Interviewer: The target is the Clostridium flagellar assembly factor FliW: MELISPIHGKIQYKKEEVITFKKGIPGCEEYKTYVIKEIEESPFKILQSVQNNELAFIIISPFYVIEDYEIKLSGEIIKNIKIENQKDVMIYSIVNVSSKVENITTNLRAPLVLNIKEKFGEQLIVDKDVYKIKHPLM

The starting binder is a nanobody: EVQLVESGGGLVQAGGSLRLSCVASGITYNMLAMAWYRQPPGNERDWVATILAFYTSYADSVKGRFTVSRDNAKNTLYLQMNSLEPEDTATYYCWDQNAFIWGQGTLVTVSS

Structure prediction before any mutation:
Amino acid sequence: MELISPIHGKIQYKKEEVITFKKGIPGCEEYKTYVIKEIEESPFKILQSVQNNELAFIIISPFYVIEDYEIKLSGEIIKNIKIENQKDVMIYSIVNVSSKVENITTNLRAPLVLNIKEKFGEQLIVDKDVYKIKHPLM
Amino acid sequence: EVQLVESGGGLVQAGGSLRLSCVASGITYNMLAMAWYRQPPGNERDWVATILAFYTSYADSVKGRFTVSRDNAKNTLYLQMNSLEPEDTATYYCWDQNAFIWGQGTLVTVSS
């Protein structure tokens, strides 16, 4: 399967790679299916909608920014995205591309949690004051 | 309302250089996530380069010859094109990921 992402170029993906956000992502709830693609020679990835080629989120591992980043998953989240094993969990934070500050920021307060085995994802809120919505990447 | 205007295109001999500019107006944010595309005559629009924060990536056909850069103080994205080849002939467009908008394009013609 193939699409053109304006920020990434041509994306080829398999149906099995599609990740479903059953609740969508806040602000874009009508788009529920995405693929993740690498950006070569960078820590960034693209979370690309397969329903709207122009919709993509720039994402980064929060561990790139805070080495000891941690979250606790509620029983509800574990059930909703069908987590059976911690090794199947991936965590990303969304990069803020609308910032007026010189430093790019990422949202460590509201990470995306993915089950890479079952291909489900959900955005959750972390209740820790140290994790900022606009955390500098540099 | 955000608008993007490309400029700097023109006629150049093979082996030459050009610098394209993409000036953003109506913008209230830094140009953190931008891309350059080109559309050769009679062909589809092809990806050329992306800039994300301090990172850049390039299509294989332009690696080592083209450089994307940004000046946030001037709200301007640049594409430095060196060692131009006739196959680089195209209309060049910029894209702003935050605004979901294309520029109007600037024509580059590379003669042999």
């Amino acid at each position: 399967m193939e699409l053109i992402s304006p920020i990434h170029g041509k994306i080829q993906y398999k149906k099995e790679e599609v990740i479903t956000f059953k609740k969508g992502i806040p602000g874009c709830e009508e788009y529920k299916t995405y693929v993740i693609k690498e950006i070569e020679e960078s820590p960034f990835k693209i979370l690309q909608s397969v329903q709207n080629n122009e919709l993509a989120f720039i994402i980064i591992s929060p561990f790139y920014v805070i080495e000891d980043y941690e979250i606790k998953l509620s029983g509800e989240i574990i059930k909703n995205i069908k987590i059976e094993n911690q090794k199947d969990v991936m965590i990303y934070s969304i990069v803020n591309v609308s910032s007026k500050v010189e430093n790019i920021t990422t949202n460590l307060r509201a990470p995306l949690v993915l089950n890479i085995k079952e291909k489900f994802g959900e955005q959750l809120i972390v209740d820790k004051d140290v994790y900022k919505i606009k955390h500098p990447l540099m | 309302e955000v608008q993007l205007v490309e400029s700097g295109g023109g006629l150049v001999q093979a082996g030459g250089s050009l610098r394209l500019s993409c000036v953003a107006s109506g913008i209230t944010y830094n140009m953190l996530a931008m891309a350059w595309y080109r559309q050769p005559p009679g062909n589809e629009r092809d990806w050329v380069a992306t800039i994300l924060a301090f990172y850049t990536s390039y299509a294989d056909s332009v690696k080592g010859r083209f450089t994307v850069s940004r000046d946030n103080a001037k709200n301007t994205l640049y594409l430095q094109m060196n060692s131009l080849e006739p196959e680089d002939t195209a209309t060049y467009y910029c894209w702003d990921q935050n605004a979901f908008i294309w520029g109007q394009g600037t024509l580059v013609t590379v003669s042999s």

Where do they meet?

Designer: The site includes FliW's Pro6 and Ile7, the stretch from Glu40 to Phe44, Glu54 and Ile58, and a loop running from Val97 to Ile104. The nanobody's CDR1 lies against that loop, CDR2 covers the area around Phe44, and CDR3 reaches Ile7, Glu54 and Val97. Framework residues add contacts around the target's Pro6. Numbering runs sequentially along each chain, without an antibody scheme. All structures and effects here come from computational prediction, not measurement.

Interviewer: What does Met31→Phe do in CDR1?

Designer: It is predicted to impair binding. The methionine has no steady contact with FliW, yet with phenylalanine the nanobody cannot be placed confidently on the target. The contacts do not explain this.

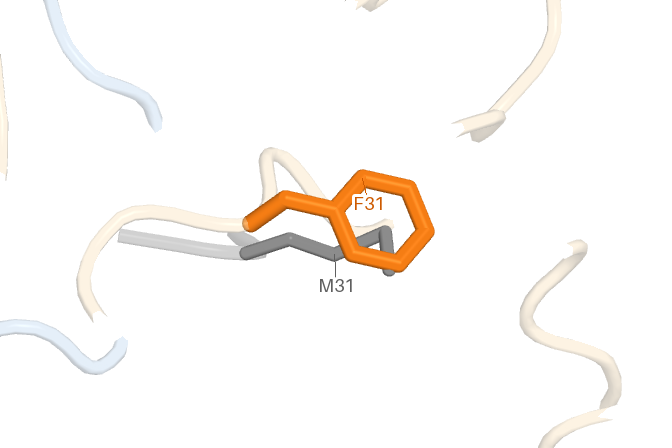
Met31→Phe, with the old side chain gray and the new one orange; target residues, blue in other close-ups, are too distant to appear. Throughout, dashed lines are the polar contacts of just the one model drawn; a bond that most other predictions lack is treated as absent in the text.

Interviewer: And Ser57→Asn in CDR2?

Designer: That candidate underperforms in silico. The serine only grazes FliW's Ile39, and no reliable complex emerges with asparagine. There may be little room for a larger side chain.

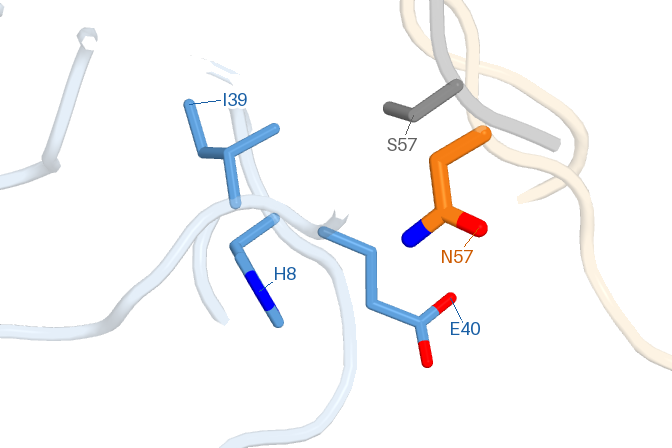
Ser57→Asn beside target His8, Ile39 and Glu40.

Interviewer: How does Gln97→Met fare in CDR3?

Designer: It is a predicted loss. Glutamine rests against the target's Ile7, while methionine leaves the binding arrangement uncertain. The two are similar in length, so the polar amide may matter even beside a hydrophobic neighbor.

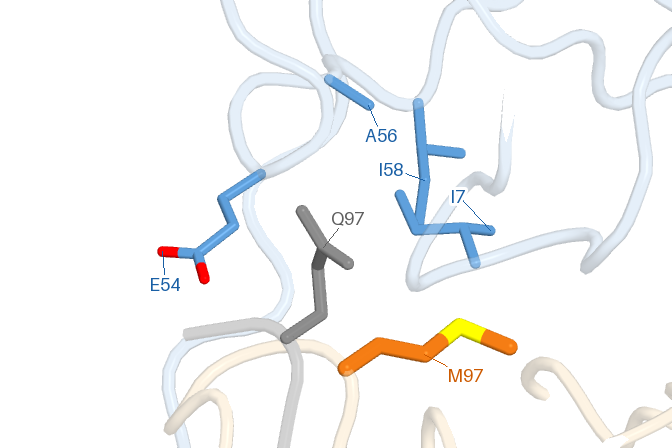
Gln97→Met with target Ile7, Glu54, Ala56 and Ile58.

Interviewer: What about Tyr29→Phe in CDR1?

Designer: The change is predicted to be damaging. Tyrosine lies against FliW's Ser98, and without its hydroxyl there is no dependable placement. That group may suit this polar part of the loop, although no specific hydrogen bond accounts for the result.

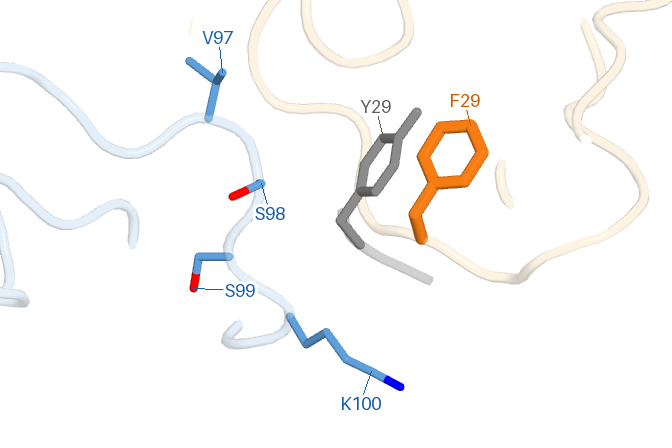
Tyr29→Phe overlaid on the earlier pose, near target Val97, Ser98, Ser99 and Lys100.

Interviewer: Suppose CDR2 takes Leu52→Met.

Designer: This underperforms in silico. Leucine sits against the target's Phe44 and Ile58, and the methionine candidate has no convincing fit. Both side chains are hydrophobic, which suggests that leucine's compact, branched shape counts.

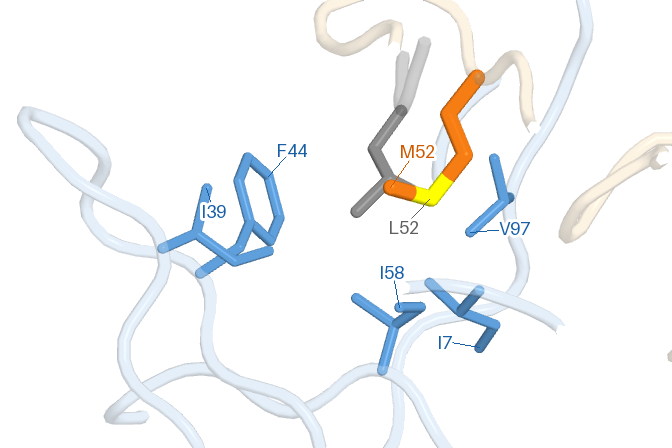
Leu52→Met among target residues including Phe44, Ile58 and Val97.

Interviewer: What happens with Leu32→Val/Gln97→Ser?

Designer: The pair is predicted to impair binding. In CDR1, Leu32 touches FliW's Val97 and Ile104, while the binder's Gln97 meets target Ile7. Shorter side chains might fail to reach them, but the new complex is too uncertain to show that or to divide the blame.

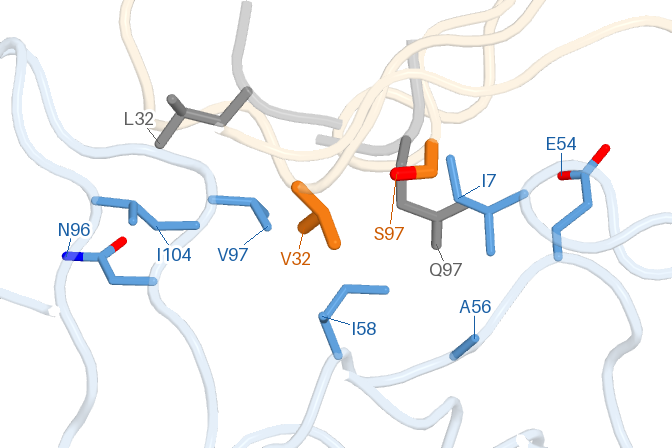
Leu32→Val/Gln97→Ser overlaid on the earlier pose, with target residues including Ile7, Glu54, Val97 and Ile104.

Interviewer: And Tyr29→Ala/Ala33→Gly, both in CDR1?

Designer: Together they give a predicted loss. The original residues contact FliW's Ser98 and Val97, respectively, and the trimmed nanobody has no clear placement. Reduced packing surface or glycine's added flexibility could be responsible.

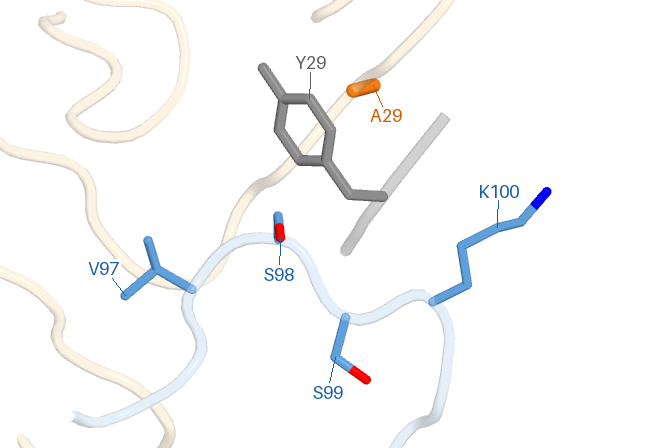
Tyr29→Ala overlaid on the earlier pose, beside target Val97 through Lys100.

Interviewer: How about Tyr29→Leu/Phe100→Tyr?

Designer: That combination is predicted to be damaging. It removes the ring beside target Ser98 and adds a hydroxyl to the CDR3 ring beside target Glu54. With no trustworthy structure for the pair, neither effect can be traced.

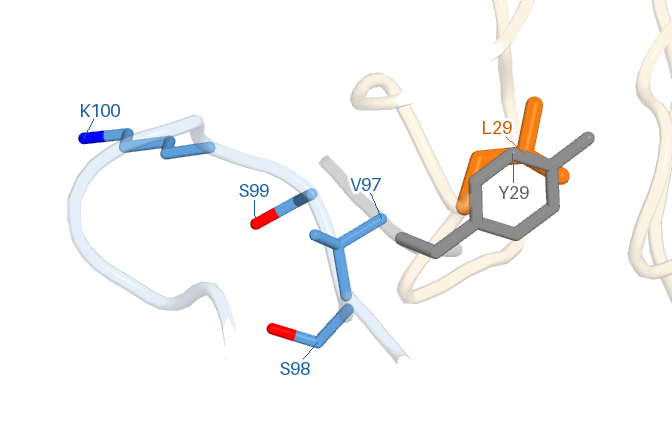
Tyr29→Leu beside target Val97, Ser98, Ser99 and Lys100.

Interviewer: What does Leu52→Tyr do?

Designer: It underperforms in silico. Leucine's fit against FliW's Phe44 and Ile58 gives way to an unresolved arrangement. Taken with methionine, this suggests a space that suits leucine better than a longer or bulkier side chain.

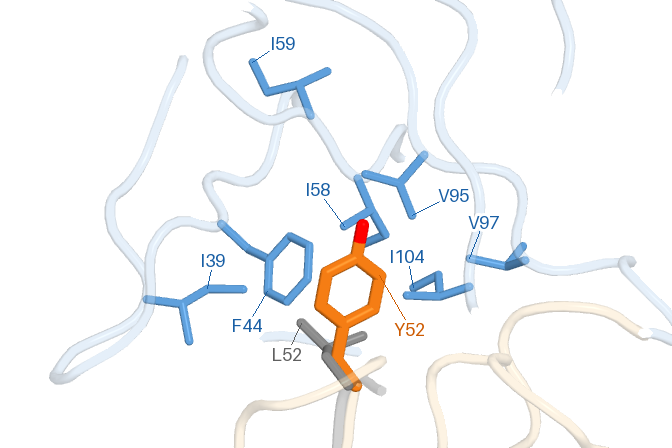
Leu52→Tyr overlaid on the earlier pose, with target residues including Phe44, Ile58 and Val97.

Interviewer: And Asn98→Val in CDR3?

Designer: It is predicted to be tolerated, with essentially no difference. Valine touches the target's Val97 and Ser98 just as asparagine does. Elsewhere, binder Ala35 picks up target Ile7, while binder Leu32 loses target Val97. The starting sequence remains the working design.

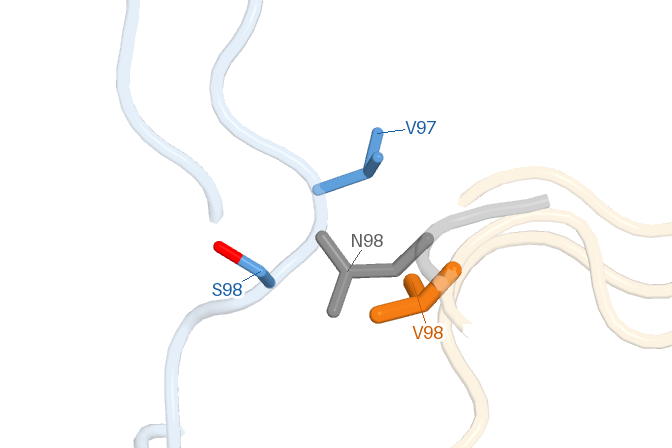
Asn98→Val with target Val97 and Ser98.

Interviewer: What comes of Thr28→Asp/Ala33→Asp in CDR1?

Designer: A predicted loss. The threonine only brushes FliW's Lys100, the alanine meets its Val97, and the doubly acidic candidate cannot be positioned reliably. Burying a charge beside valine is a plausible cost, although the pair does not isolate it.

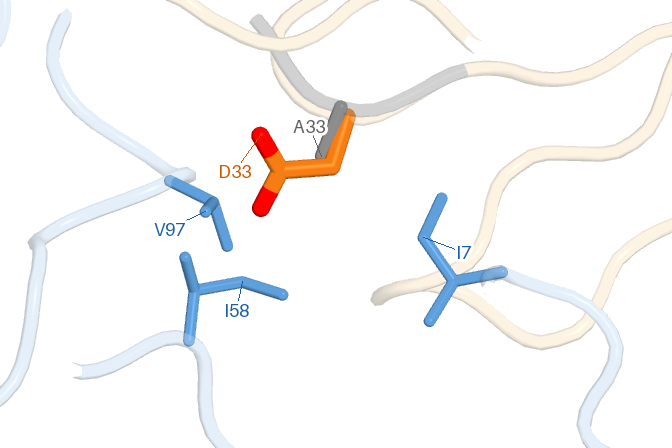
Ala33→Asp overlaid on the earlier pose, near target Ile7, Ile58 and Val97.

Interviewer: How does Asn30→Asp/Ala53→Ile fare?

Designer: It gives a large predicted gain and becomes the working design. In CDR1, aspartate keeps asparagine's backbone-to-backbone hydrogen bond with target Ser99 and its bond to the backbone of target Val101. It trades a hydrogen bond to the backbone of FliW's Lys100 for a salt bridge with that lysine, though it also sits near the like charge of FliW's Glu102.

In CDR2, isoleucine keeps alanine's contacts with target Phe44 and Ile104 and also reaches Val97. Around the pair, binder Tyr29 gains target Ser99, and binder Leu32 and Phe54 gain target Val101. Binder Ala33 and Leu52 lose their packing against target Val97 and Phe44, respectively. Charge pairing and fuller hydrophobic packing could both help, but neither change can be credited alone.

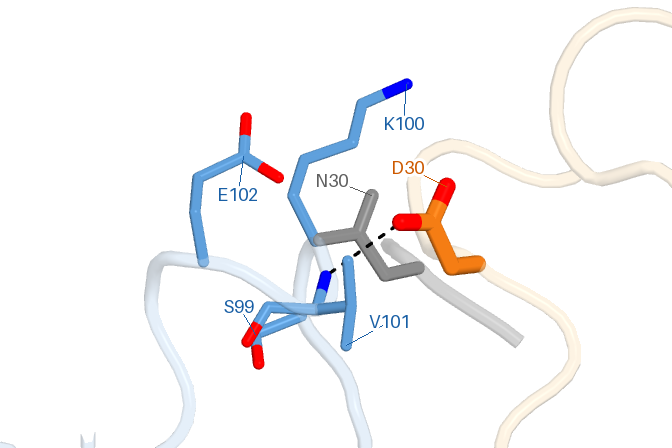
Asn30→Asp with target Ser99, Lys100, Val101 and Glu102.

Interviewer: On that background, what about Phe100→Lys in the binder's CDR3?

Designer: It outperforms the working design in silico by a wide margin and is carried forward. Lysine lies against FliW's Glu54 as phenylalanine does, so the contacts alone do not explain the difference. A positive side chain probably suits that acidic neighbor better than an aromatic ring, although no salt bridge appears.

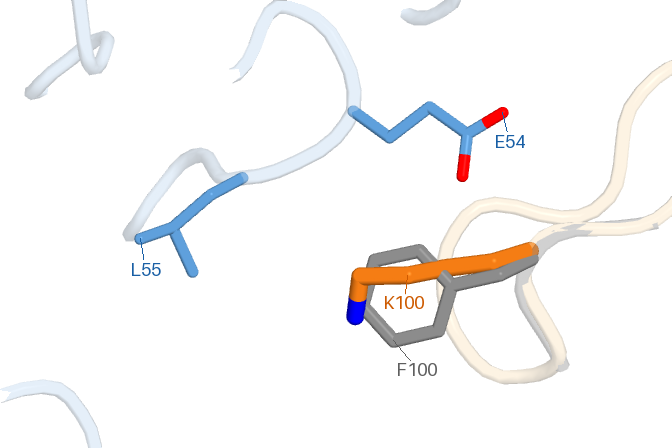
Binder Phe100→Lys beside target Glu54 and Leu55.

Interviewer: And Tyr29→His?

Designer: Histidine is predicted to impair binding, so tyrosine stays. Both rings touch the target's Ser98 and Ser99, leaving no lost contact to blame. Given the phenylalanine result, tyrosine's size and hydroxyl may be useful in combination.

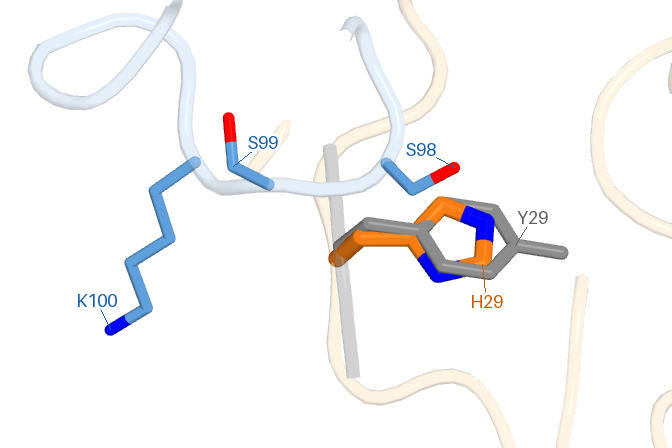
Tyr29→His near target Ser98, Ser99 and Lys100.

Interviewer: What happens with Ala33→Trp?

Designer: It is predicted to improve binding and joins the working design. Alanine at this stage only skims FliW's Ile7 and Val97. Tryptophan packs against both, reaches the target's Ile46, Ala56, Phe57 and Ile58, and hydrogen bonds to its His8.

Binder Ala35 also gains target Ile7, while binder Leu32, Asn98 and Trp102 lose packing against target Ile104, Val97 and Pro6, respectively. The indole seems to fill a hydrophobic hollow well enough to outweigh those losses. Such a hollow is also consistent with the earlier pairs that put glycine or aspartate here.

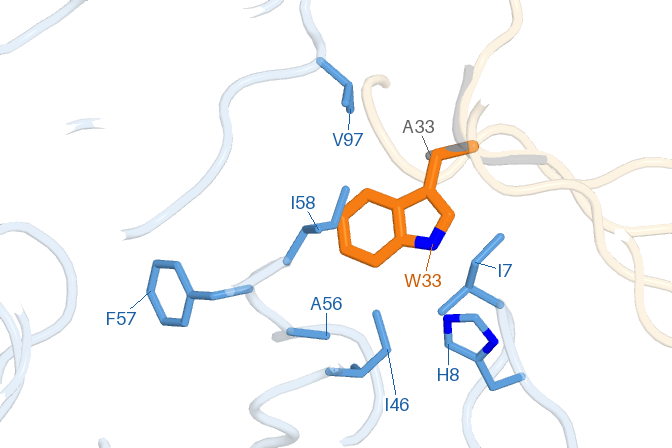
Ala33→Trp among target Ile7, His8, Ile46, Ala56, Phe57, Ile58 and Val97.

Interviewer: How about Tyr29→Phe/Thr50→Asn?

Designer: That is a large predicted loss. In CDR2, asparagine preserves threonine's packing against FliW's Ile7 and the hydrogen bond to its backbone, and adds a bond to target His8. Binder Trp47 also gains a bond to that isoleucine's backbone, and binder Leu32 recovers target Ile104.

Along the target's loop, however, Ser99 loses both its contact with the binder's ring at position 29 and its backbone bond with binder Asp30. Binder Asn98 also loses its packing and hydrogen bond with target Ser98. The hold on this loop may matter more than the added bonds. Tyr29→Phe is unfavorable alone in the starting design, but that does not clear the asparagine.

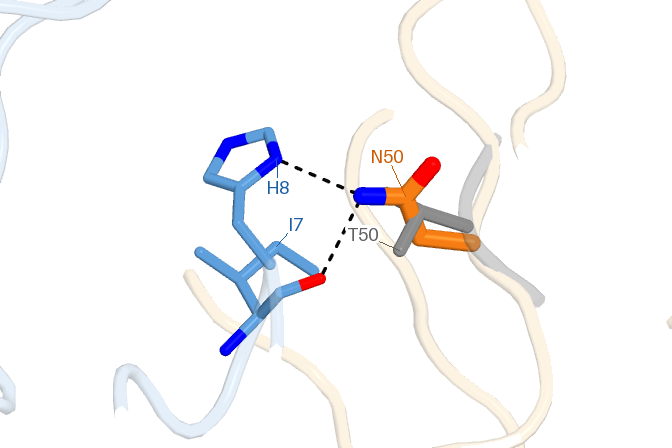
Thr50→Asn with target Ile7 and His8.

Interviewer: And Tyr29→Trp/Tyr55→Lys?

Designer: The pair is predicted to be severely damaging. Binder Tyr29 rests on target Ser98 and Ser99, and Tyr55 in CDR2 spreads across target Glu41, Ser42, Pro43 and Phe44. Replacing both leaves no credible complex. Tryptophan may be too bulky, and lysine may be a poor substitute for a flat ring despite the nearby acid, but their shares cannot be separated.

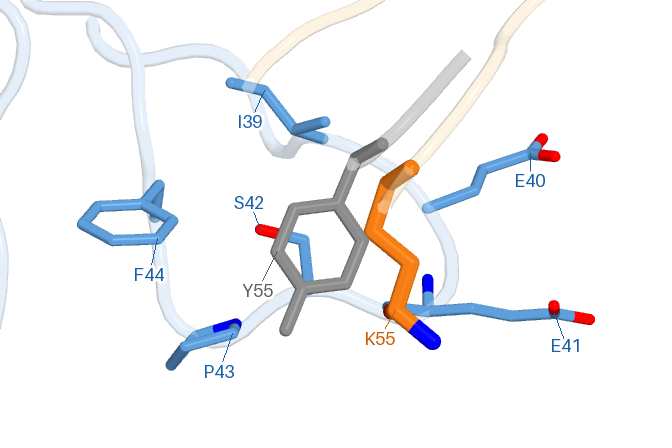
Tyr55→Lys beside target Ile39 through Phe44.

Interviewer: Which design comes out best overall?

Designer: The one carrying Asn30→Asp/Ala33→Trp/Ala53→Ile/Phe100→Lys. It far outperforms the starting nanobody in silico, and its interface is predicted with confidence. Its sequence is: EVQLVESGGGLVQAGGSLRLSCVASGITYDMLWMAWYRQPPGNERDWVATILIFYTSYADSVKGRFTVSRDNAKNTLYLQMNSLEPEDTATYYCWDQNAKIWGQGTLVTVSS

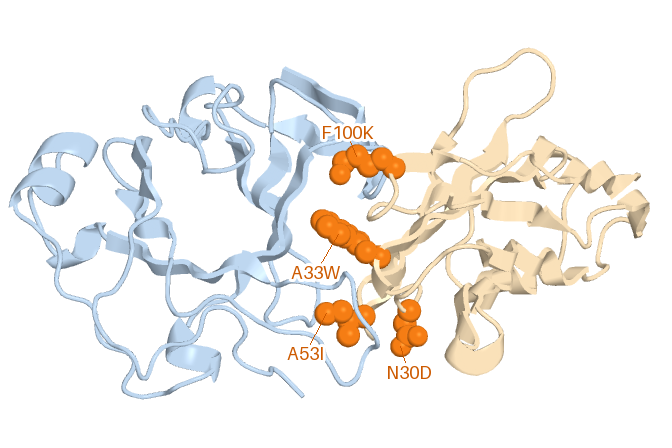
The whole final complex, with FliW pale blue, the nanobody pale orange and the side chains that differ from the start as orange spheres.

Interviewer: What does FliW want from a binder, then?

Designer: The predictions favor filling its hydrophobic surface with well-matched shapes. On the binder, that means tryptophan at 33, reaching from target Ile7 to Val97, and leucine at 52 against target Ile58. They also favor isoleucine at 53 together with aspartate at 30. That aspartate holds the target's loop through hydrogen bonds, although its salt bridge is not evident in the final complex. Beside target Glu54, binder position 100 does better with lysine than phenylalanine.

They also favor keeping the binder's Tyr29, Met31, Ser57 and Gln97, with weaker evidence from paired changes for Leu32, Thr50 and Tyr55. Binder Tyr37, Trp47 and Trp95 support the interface around target Pro6 to Gly9, though no candidate varies them, and binder position 98 accepts valine in the starting design.

The changes to avoid, by these predictions, are replacing the binder's Tyr29 even with another ring, lengthening or enlarging Leu52, and probably placing a charge at 33 or accepting new hydrogen bonds at the expense of the hold on FliW's Ser98 and Ser99.